The target is Mitotic-spindle organizing protein 1 from Plasmodiidae.

Target sequence: MAEKEAKKEAIEIIYEISNILNVNLDKETIVILIQLCEYGVSPKVLSHIIIQLKKEKQKFLQNLSNNMGNLKQGNT

Starting nanobody (VHH) binder, numbered sequentially along the chain: QLQLVESGGGLVQAGGSLRLSCTASGSTVIMGWFRQGPGKEREFVAYILSSGDDTYYADSVKGRFTISRDNAKNTLYLQMNSLKSEDTAVYYCAAIYYLYGYTLVWGKGTRVTVSS

A model of the two together, with the target as the first chain:
């Protein structure tokens, strides 16, 4: 079995987990999760990571928006 | 590009303790420790979510290592107790952060040598 086929199967497993958790993951995120899986992170832990990535994306976007707003306001 | 700087590695006798630190140049979503022993593949050690509530450890380090983080300082810690010769490795800090998409970044590593 080729290594590329094994990596494709890992991608399908992670994609299946994302569908079960009802989250949308882009290809770049799936590649990161595959790397973590290859380094010994279990599917259970990957599920927690996926949930946390969704939550932290909102926090990062909120913080970025706040910083952009602060820069616009300037000094009073 | 977010940067990670590990410190705290060194030479220690078996049974000893060591504390690793990793400082990130910015906010991260998830941080963790990995290690690569001589002639071995990189392997998972522990991770911690940004909330600090959930930690997870590889079986080989459970009960001996403790992962923690200080979000105000963007710093990750690994307290390593009851060290064994098989813990000898380069320890890598890893982080996932969001900037126009998720990115996984690695530190350059800090060497831990456990002598018997």
């Amino acid at each position: 079995m080729a290594e590329k086929e094994a990596k494709k199967e890992a991608i399908e497993i992670i994609y299946e987990i994302s569908n079960i958790l009802n989250v949308n993951l882009d290809k770049e995120t799936i590649v990161i999760l595959i790397q973590l899986c290859e380094y010994g992170v279990s599917p259970k832990v990957l599920s927690h990571i996926i949930i946390q990535l969704k939550k932290e994306k909102q926090k990062f976007l909120q913080n970025l928006s706040n910083n952009m707003g602060n820069l616009k306001q300037g000094n009073t | 590009q977010l940067q990670l700087v590990e410190s705290g590695g060194g030479l220690v006798q078996a049974g000893g303790s060591l504390r690793l630190s990793c400082t990130a140049s910015g906010s991260t979503v998830i941080m963790g420790w990995f290690r690569q022993g001589p002639g071995k593949e990189r392997e998972f050690v522990a991770y911690i979510l940004s909330s600090g509530d959930d930690t997870y450890y590889a079986d080989s380090v459970k009960g001996r290592f403790t992962i923690s983080r200080d979000n105000a300082k963007n710093t990750l810690y690994l307290q390593m107790n009851s060290l064994k010769s098989e813990d000898t490795a380069v320890y890598y800090c890893a982080a996932i952060y969001y900037l126009y998409g998720y990115t996984l970044v690695w530190g350059k590593g800090t060497r831990v040598t456990v002598s018997s």

Every structure and binding outcome described here is predicted by computation, and none has been measured.

What happens when the starting binder takes the swap Y102Q? The change is predicted to be tolerated. Binder Y102 rests against target T29 and L53 and hydrogen-bonds to the backbone of L53 and K57. Glutamine gives up those backbone bonds, but it stays against L53 and forms a hydrogen bond with T29, which may be a fair exchange. The starting design remains the current lead.

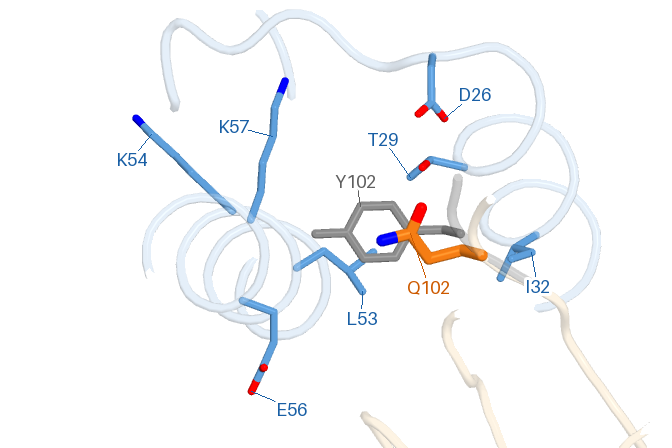
Binder Y102Q beside target T29, L53 and K57, with the old side chain gray, the new one orange and target residues blue. These views use one predicted model apiece and draw its polar contacts as dashes; the text follows the consensus of the predictions, so the two can differ.

How does the binder fare with S50M/Y56D/T103N? Predicted affinity is about the same. Binder D56 touches target V45 as the tyrosine did, M50 makes no lasting contact, and position 103 still only grazes target I32. Elsewhere, binder Y47 leaves target I49 and hydrogen-bonds to H48, while binder S51 bonds to target Q52. These shifts bring no net benefit, and the swaps are not kept.

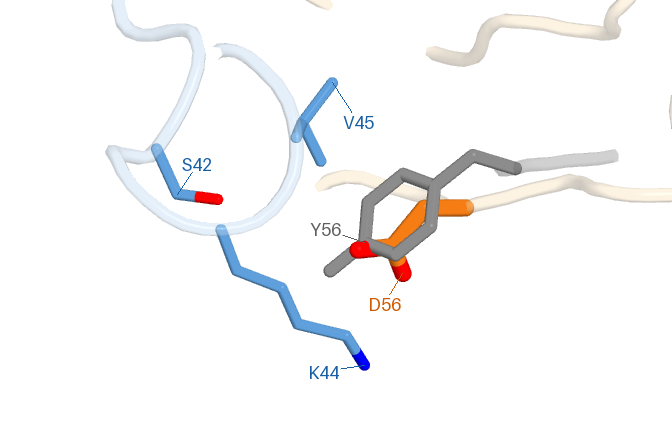
Binder Y56D with target S42, K44 and V45.

What does I96Y do? This swap is predicted to be damaging. Binder I96 lies against target I32, a pairing of two branched, nonpolar side chains. With tyrosine there, the complex cannot be modelled reliably, so there are no new contacts to compare. A long ring with a polar tip may fit poorly in this spot, though that is only an inference. The current lead keeps I96.

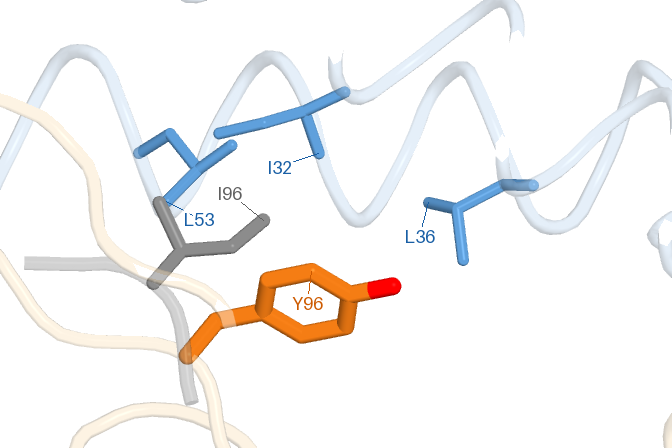
Binder I96Y among target I32, L36 and L53.

Does S51T change the picture? It is predicted to be tolerated, without a gain. Binder S51 has no persistent partner, and threonine, larger by a methyl group, only brushes target K59. Binder F44 picks up target V45, and binder Y102 trades its packing against target T29 for K57. Position 51 appears to be peripheral, and the serine stays.

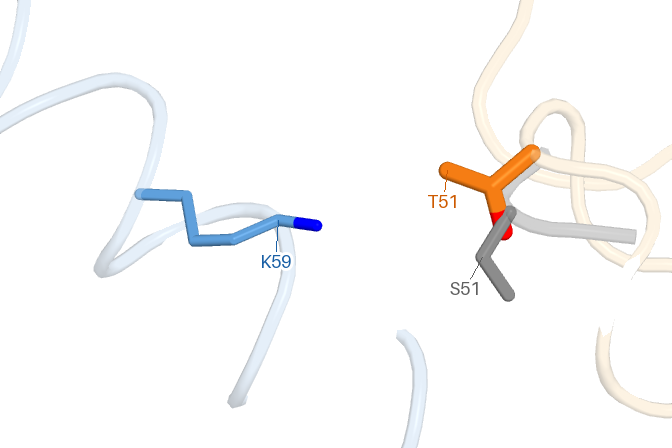
Binder S51T near target K59, with the old binder laid onto the new pose.

What comes of Y98W? Predicted affinity holds level. Tryptophan lies against target K57 and F60 just as binder Y98 does, while binder Y102 loses touch with target T29. Either ring can plausibly cover a phenylalanine and the hydrocarbon stem of a lysine, and the larger one finds no additional partner. The current lead is unchanged.

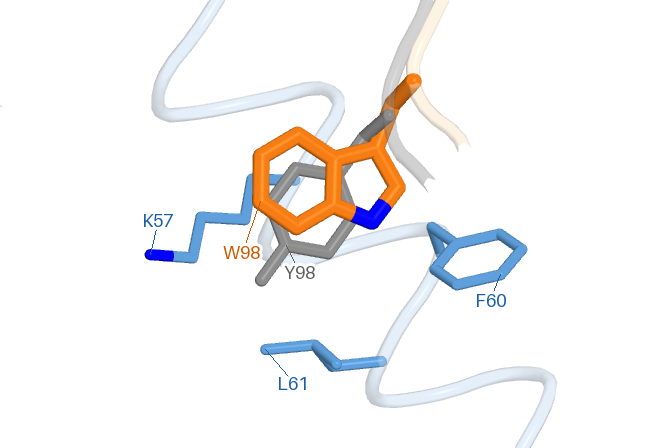
Binder Y98W alongside target K57, F60 and L61.

How do the two leucines of Y98L/Y102L compare with the tyrosines? The pair is predicted to be tolerated. Binder L98 keeps target K57 and F60 and adds E56. Binder L102 loses the backbone hydrogen bonds but sits against target E28, T29, I32 and L53, and binder F44 and I96 reach target V45 and L53, respectively. Nonpolar packing may make up for the missing bonds. Neither position seems to require a ring, but the leucines are not carried forward.

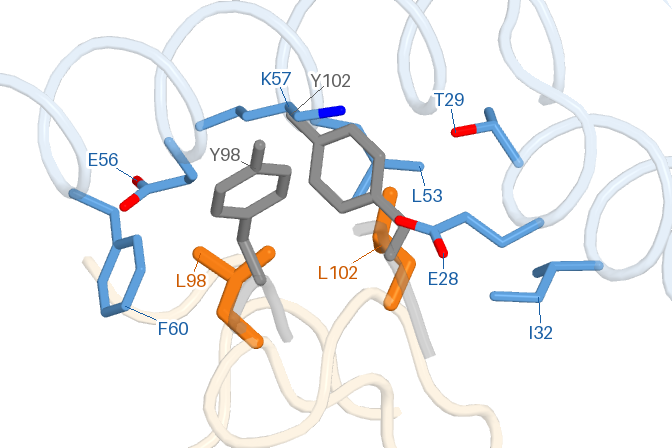
Binder Y98L/Y102L with target E28, T29, I32, L53, E56, K57 and F60.

What is the effect of D53G/Y97F? Predicted affinity hardly moves. Neither binder position engages the target steadily before or after the swap, which probably explains the flat result. Around them, binder I96 gains target L53, binder I30 loses target I49, and binder Y102 drops its bond to the backbone of target K57. The starting design is still the current lead.

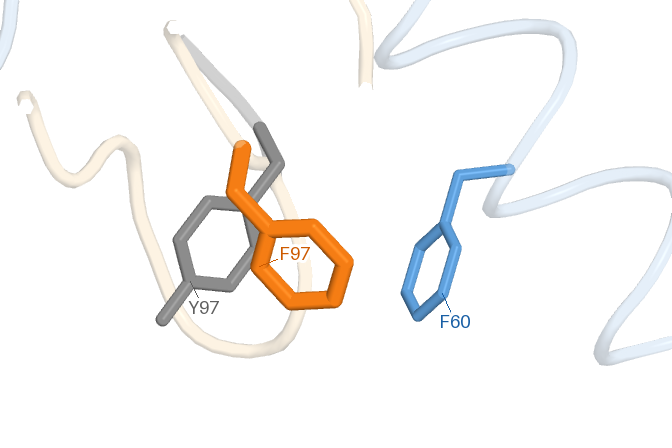
Binder Y97F shown with target F60.

Where does S50Y/Y102F take the design? This step is predicted to be advantageous. Without a hydroxyl, binder F102 cannot keep the tyrosine's bonds to the target backbone, and it lies against target L53, E56 and K57. Binder Y50 has no stable contact, whereas the serine grazed target Q52 and E56. A plain ring may suit the leucine and the carbon stems beside it, but the contacts do not clearly explain the gain, and neither swap can be credited alone. Both enter the current lead.

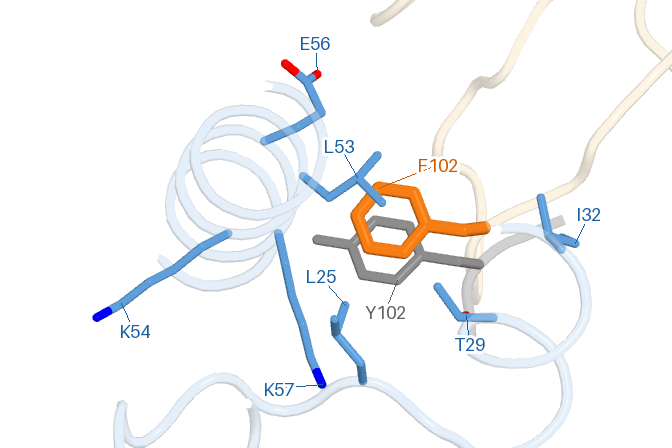
Binder Y102F with target residues including T29, L53, E56 and K57.

What follows from L49F/Y50S/T103Y? The combination is predicted to be tolerated. Binder L49 touches only target Q52, while phenylalanine spreads across H48 and I49 as well. The restored binder S50 skims target Q52 and E56, and binder Y103 has the same faint contact with target I32 as the threonine. A wider footprint at position 49 brings no net gain in this company, so all three swaps are set aside.

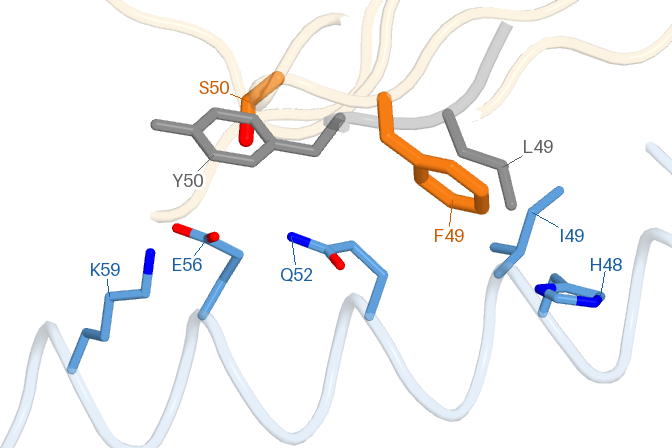
Binder L49F/Y50S facing target H48, I49, Q52, E56 and K59.

How does the current lead respond to Y47Q/F102Y? Its predicted affinity is essentially unchanged. Binder Y47 rests on target V45, whereas glutamine rests on I49. Tyrosine at binder position 102 regains its hydrogen bonds to the backbone of target L53 and K57 and packs against both. Position 47 thus appears to accept a neutral polar side chain, at least in this pairing. Y47 and F102 are retained.

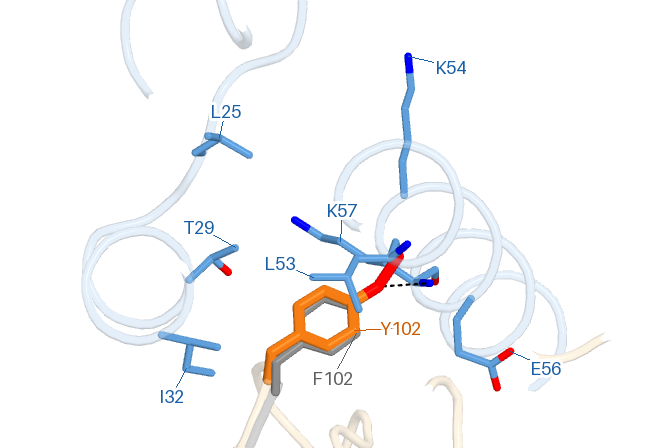
Binder F102Y with target residues including L53, E56 and K57.

What about L49N alone? Predicted affinity is higher. Asparagine meets target Q52, as binder L49 did, but it offers a polar amide to a polar neighbour. In addition, binder D54 gains a hydrogen bond to target H48, and binder I96 comes against target L53. The benefit belongs to this one swap, although it may work partly by letting other residues settle. N49 joins the current lead.

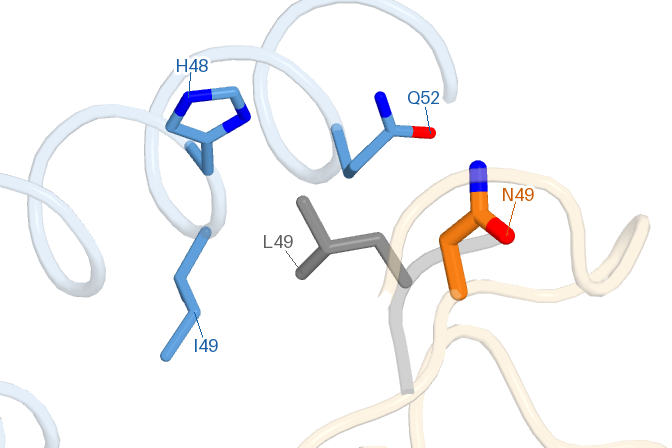
Binder L49N next to target H48, I49 and Q52.

What happens with I96T/Y98A? The step is predicted to be severely damaging. Binder I96 packs against target L53, and binder Y98 against target K57 and F60, but neither threonine nor alanine holds any lasting contact. Binder L104 gains target L36, evidently too little to compensate. Lost nonpolar surface is the likely cause, though the share of each swap is unknown. Both are dropped.

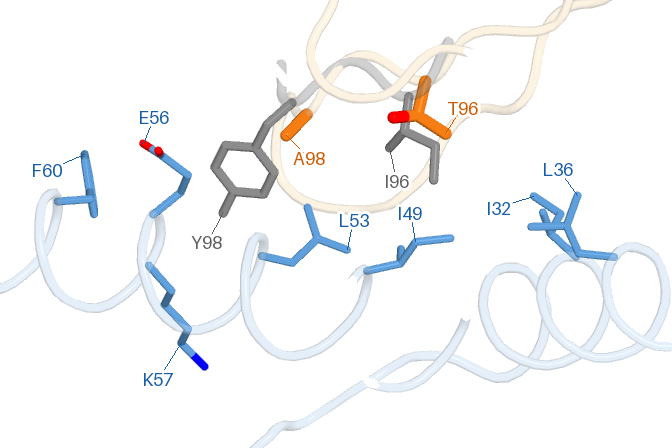
Binder I96T/Y98A with target residues including I32, L53, K57 and F60.

How does I30Y/Y98W turn out? Predicted affinity is lower. Binder Y30 keeps target I49 but loses Q52, while binder W98 preserves the contacts with target K57 and F60. Binder N49 also leaves target Q52, and the bond from binder D54 to target H48 disappears, although binder V29 and F44 gain target L53 and G40, respectively. Since Y98W alone was tolerated in the starting design, the bulk of Y30 is the likelier cause. Neither swap is kept.

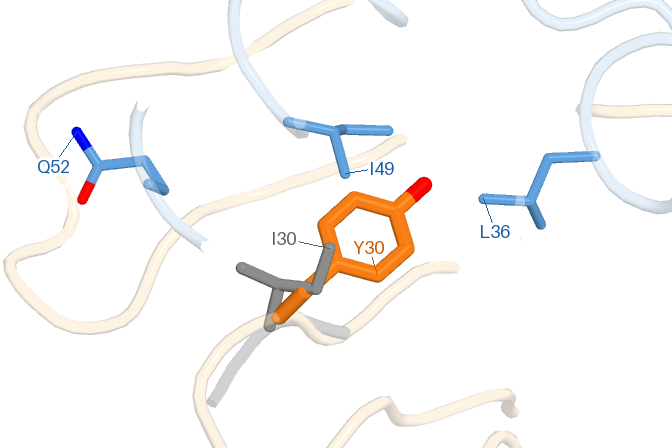
Binder I30Y near target L36, I49 and Q52.

What does F102Y do by itself? It is predicted to be tolerated. Binder F102 lies against target L53 and K57, while tyrosine packs only against L53 and hydrogen-bonds to its backbone. The two rings seem nearly interchangeable here, which cautions against attributing the earlier S50Y/Y102F gain to phenylalanine alone. The current lead retains F102.

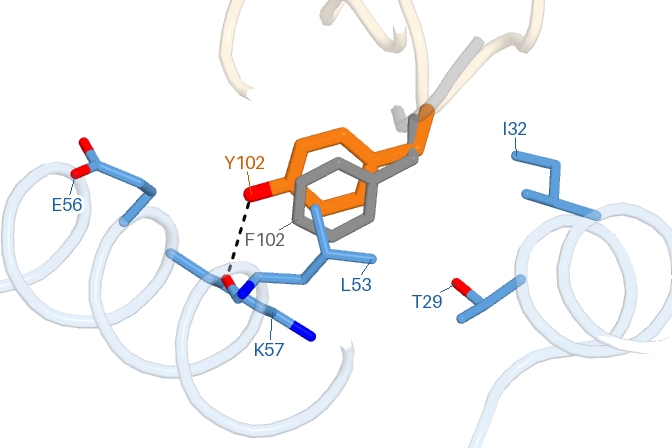
Binder F102Y among target T29, I32, L53, E56 and K57.

What is the result of Y47E/F102D? Predicted affinity is far lower. Binder E47 exchanges the tyrosine's packing against target V45 and I49 for hydrogen bonds to H48 and Q52, and binder D102 loses hold of target L53 and K57. The losses spread: binder I30 leaves target I49, and target Y39 loses both its contact with binder F34 and its backbone bond to binder F44. New contacts from binder F44 to target V45 and from binder D54 to target Q52 do not rescue the design. Acidic groups are costly to remove from water and probably suit these largely nonpolar patches poorly, though neither swap is isolated. The pair is discarded.

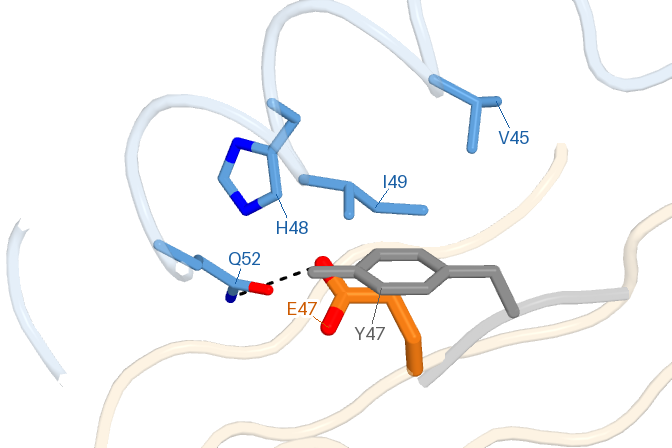
Binder Y47E facing target V45, H48, I49 and Q52.

How does Y50R/T103L affect the binder? The pair is predicted to be advantageous. Binder Y50 has no steady partner, but the long, positively charged arginine forms a salt bridge with target E56. Binder L103, like the threonine, only brushes target I32. The charge pairing is the more plausible source of the gain, although the swaps are not tested separately. Both pass into the current lead.

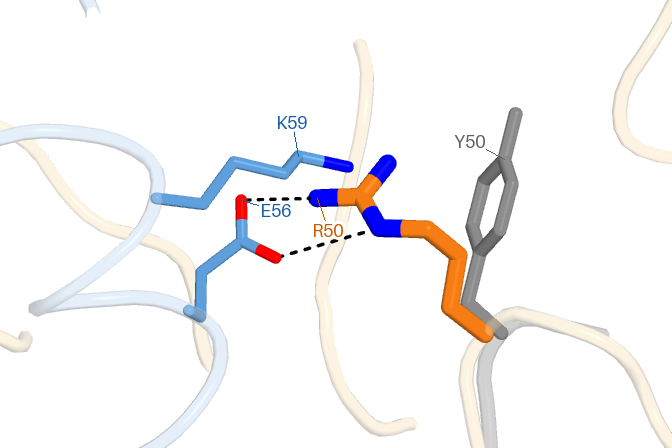
Binder Y50R with target E56 and K59.

What does I30V/Y98F/L103K bring? Predicted affinity is higher with these three. The smaller binder V30 keeps target Q52 and releases I49 and L53, while its neighbour V29 gains target Q52 and L53. Binder F98 stays on target F60 and shifts from K57 to E56, and binder K103 still only grazes target I32. Trimming the side chains may let the loops sit more closely on the target helix, but no single swap can claim the benefit. This becomes the current lead.

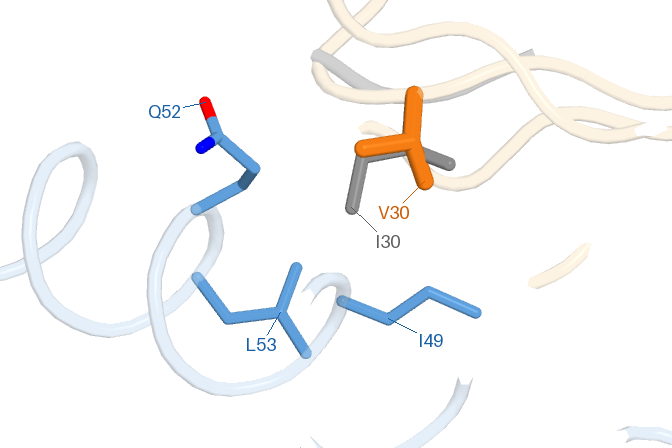
Binder I30V beside target I49, Q52 and L53.

How does N49T/L104T fare? It is predicted to be strongly damaging. Binder T49 loses the asparagine's contact with target Q52. Binder L104 nestles against target I32 and L36, whereas threonine scarcely reaches I32. Binder V30 also parts from target Q52, and binder D54 from target H48, though binder F98 regains target K57. The step seems to loosen a polar patch and a nonpolar one together, and either could dominate. N49 and L104 stay.

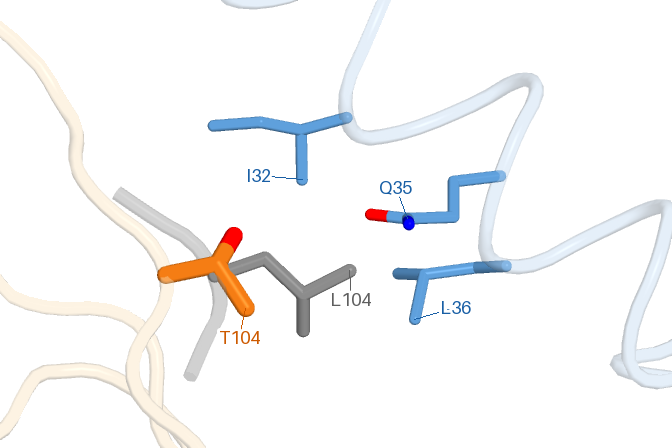
Binder L104T with target I32, Q35 and L36.

What is the outcome of Y47F/R50Y? Predicted affinity is lower. Binder F47 keeps target V45 and I49 but loses H48. Binder Y50 has no stable contact, so the salt bridge to target E56 goes, along with the arginine's close approach to the like-charged target K59. Binder D54 also loses target H48, and binder Y56 loses target K44. The missing salt bridge and the thinner contact around H48 may both contribute. The current lead keeps Y47 and R50.

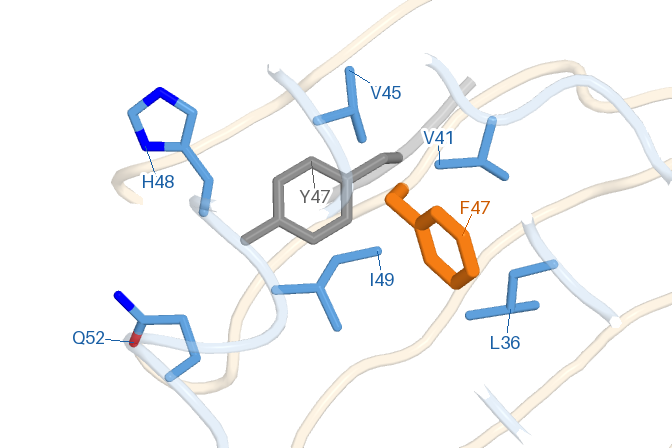
Binder Y47F with target residues including V45, H48 and I49.

The best design overall carries I30V/L49N/S50R/Y98F/Y102F/T103K relative to the start. Its predicted affinity is far higher than that of the starting binder, and its interface is modelled with confidence.

Final sequence: QLQLVESGGGLVQAGGSLRLSCTASGSTVVMGWFRQGPGKEREFVAYINRSGDDTYYADSVKGRFTISRDNAKNTLYLQMNSLKSEDTAVYYCAAIYFLYGFKLVWGKGTRVTVSS

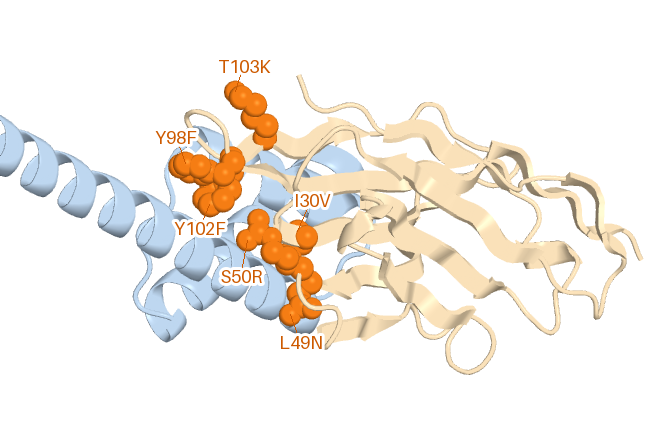
The whole final complex, with the target pale blue, the binder pale orange and the side chains that differ from the start as orange spheres.

The predictions favor a binder that covers this target's helices with nonpolar side chains of fitting size. Binder I96 and L104 cover target I32, L36 and L53 between them. Binder positions 98 and 102 suit sizeable uncharged residues, here phenylalanines, against target F60 and L53, respectively. Valines at binder positions 29 and 30 sit by target Q52. Binder F34, R42, F44 and W106 surround target Y39, although no swap tests them.

Among the polar contacts, the predictions favor binder N49 beside target Q52, binder D54 bonded to target H48, and binder R50 paired with target E56, with binder Y47 spanning target V45, H48 and I49. Binder position 103 accepts varied chemistry. They disfavor tyrosine at binder position 96 and probably at 30. On the evidence of paired swaps, they also argue against shrinking 96 and 98 together, placing acids at 47 and 102, putting threonines at 49 and 104, and giving up R50 along with the hydroxyl of Y47.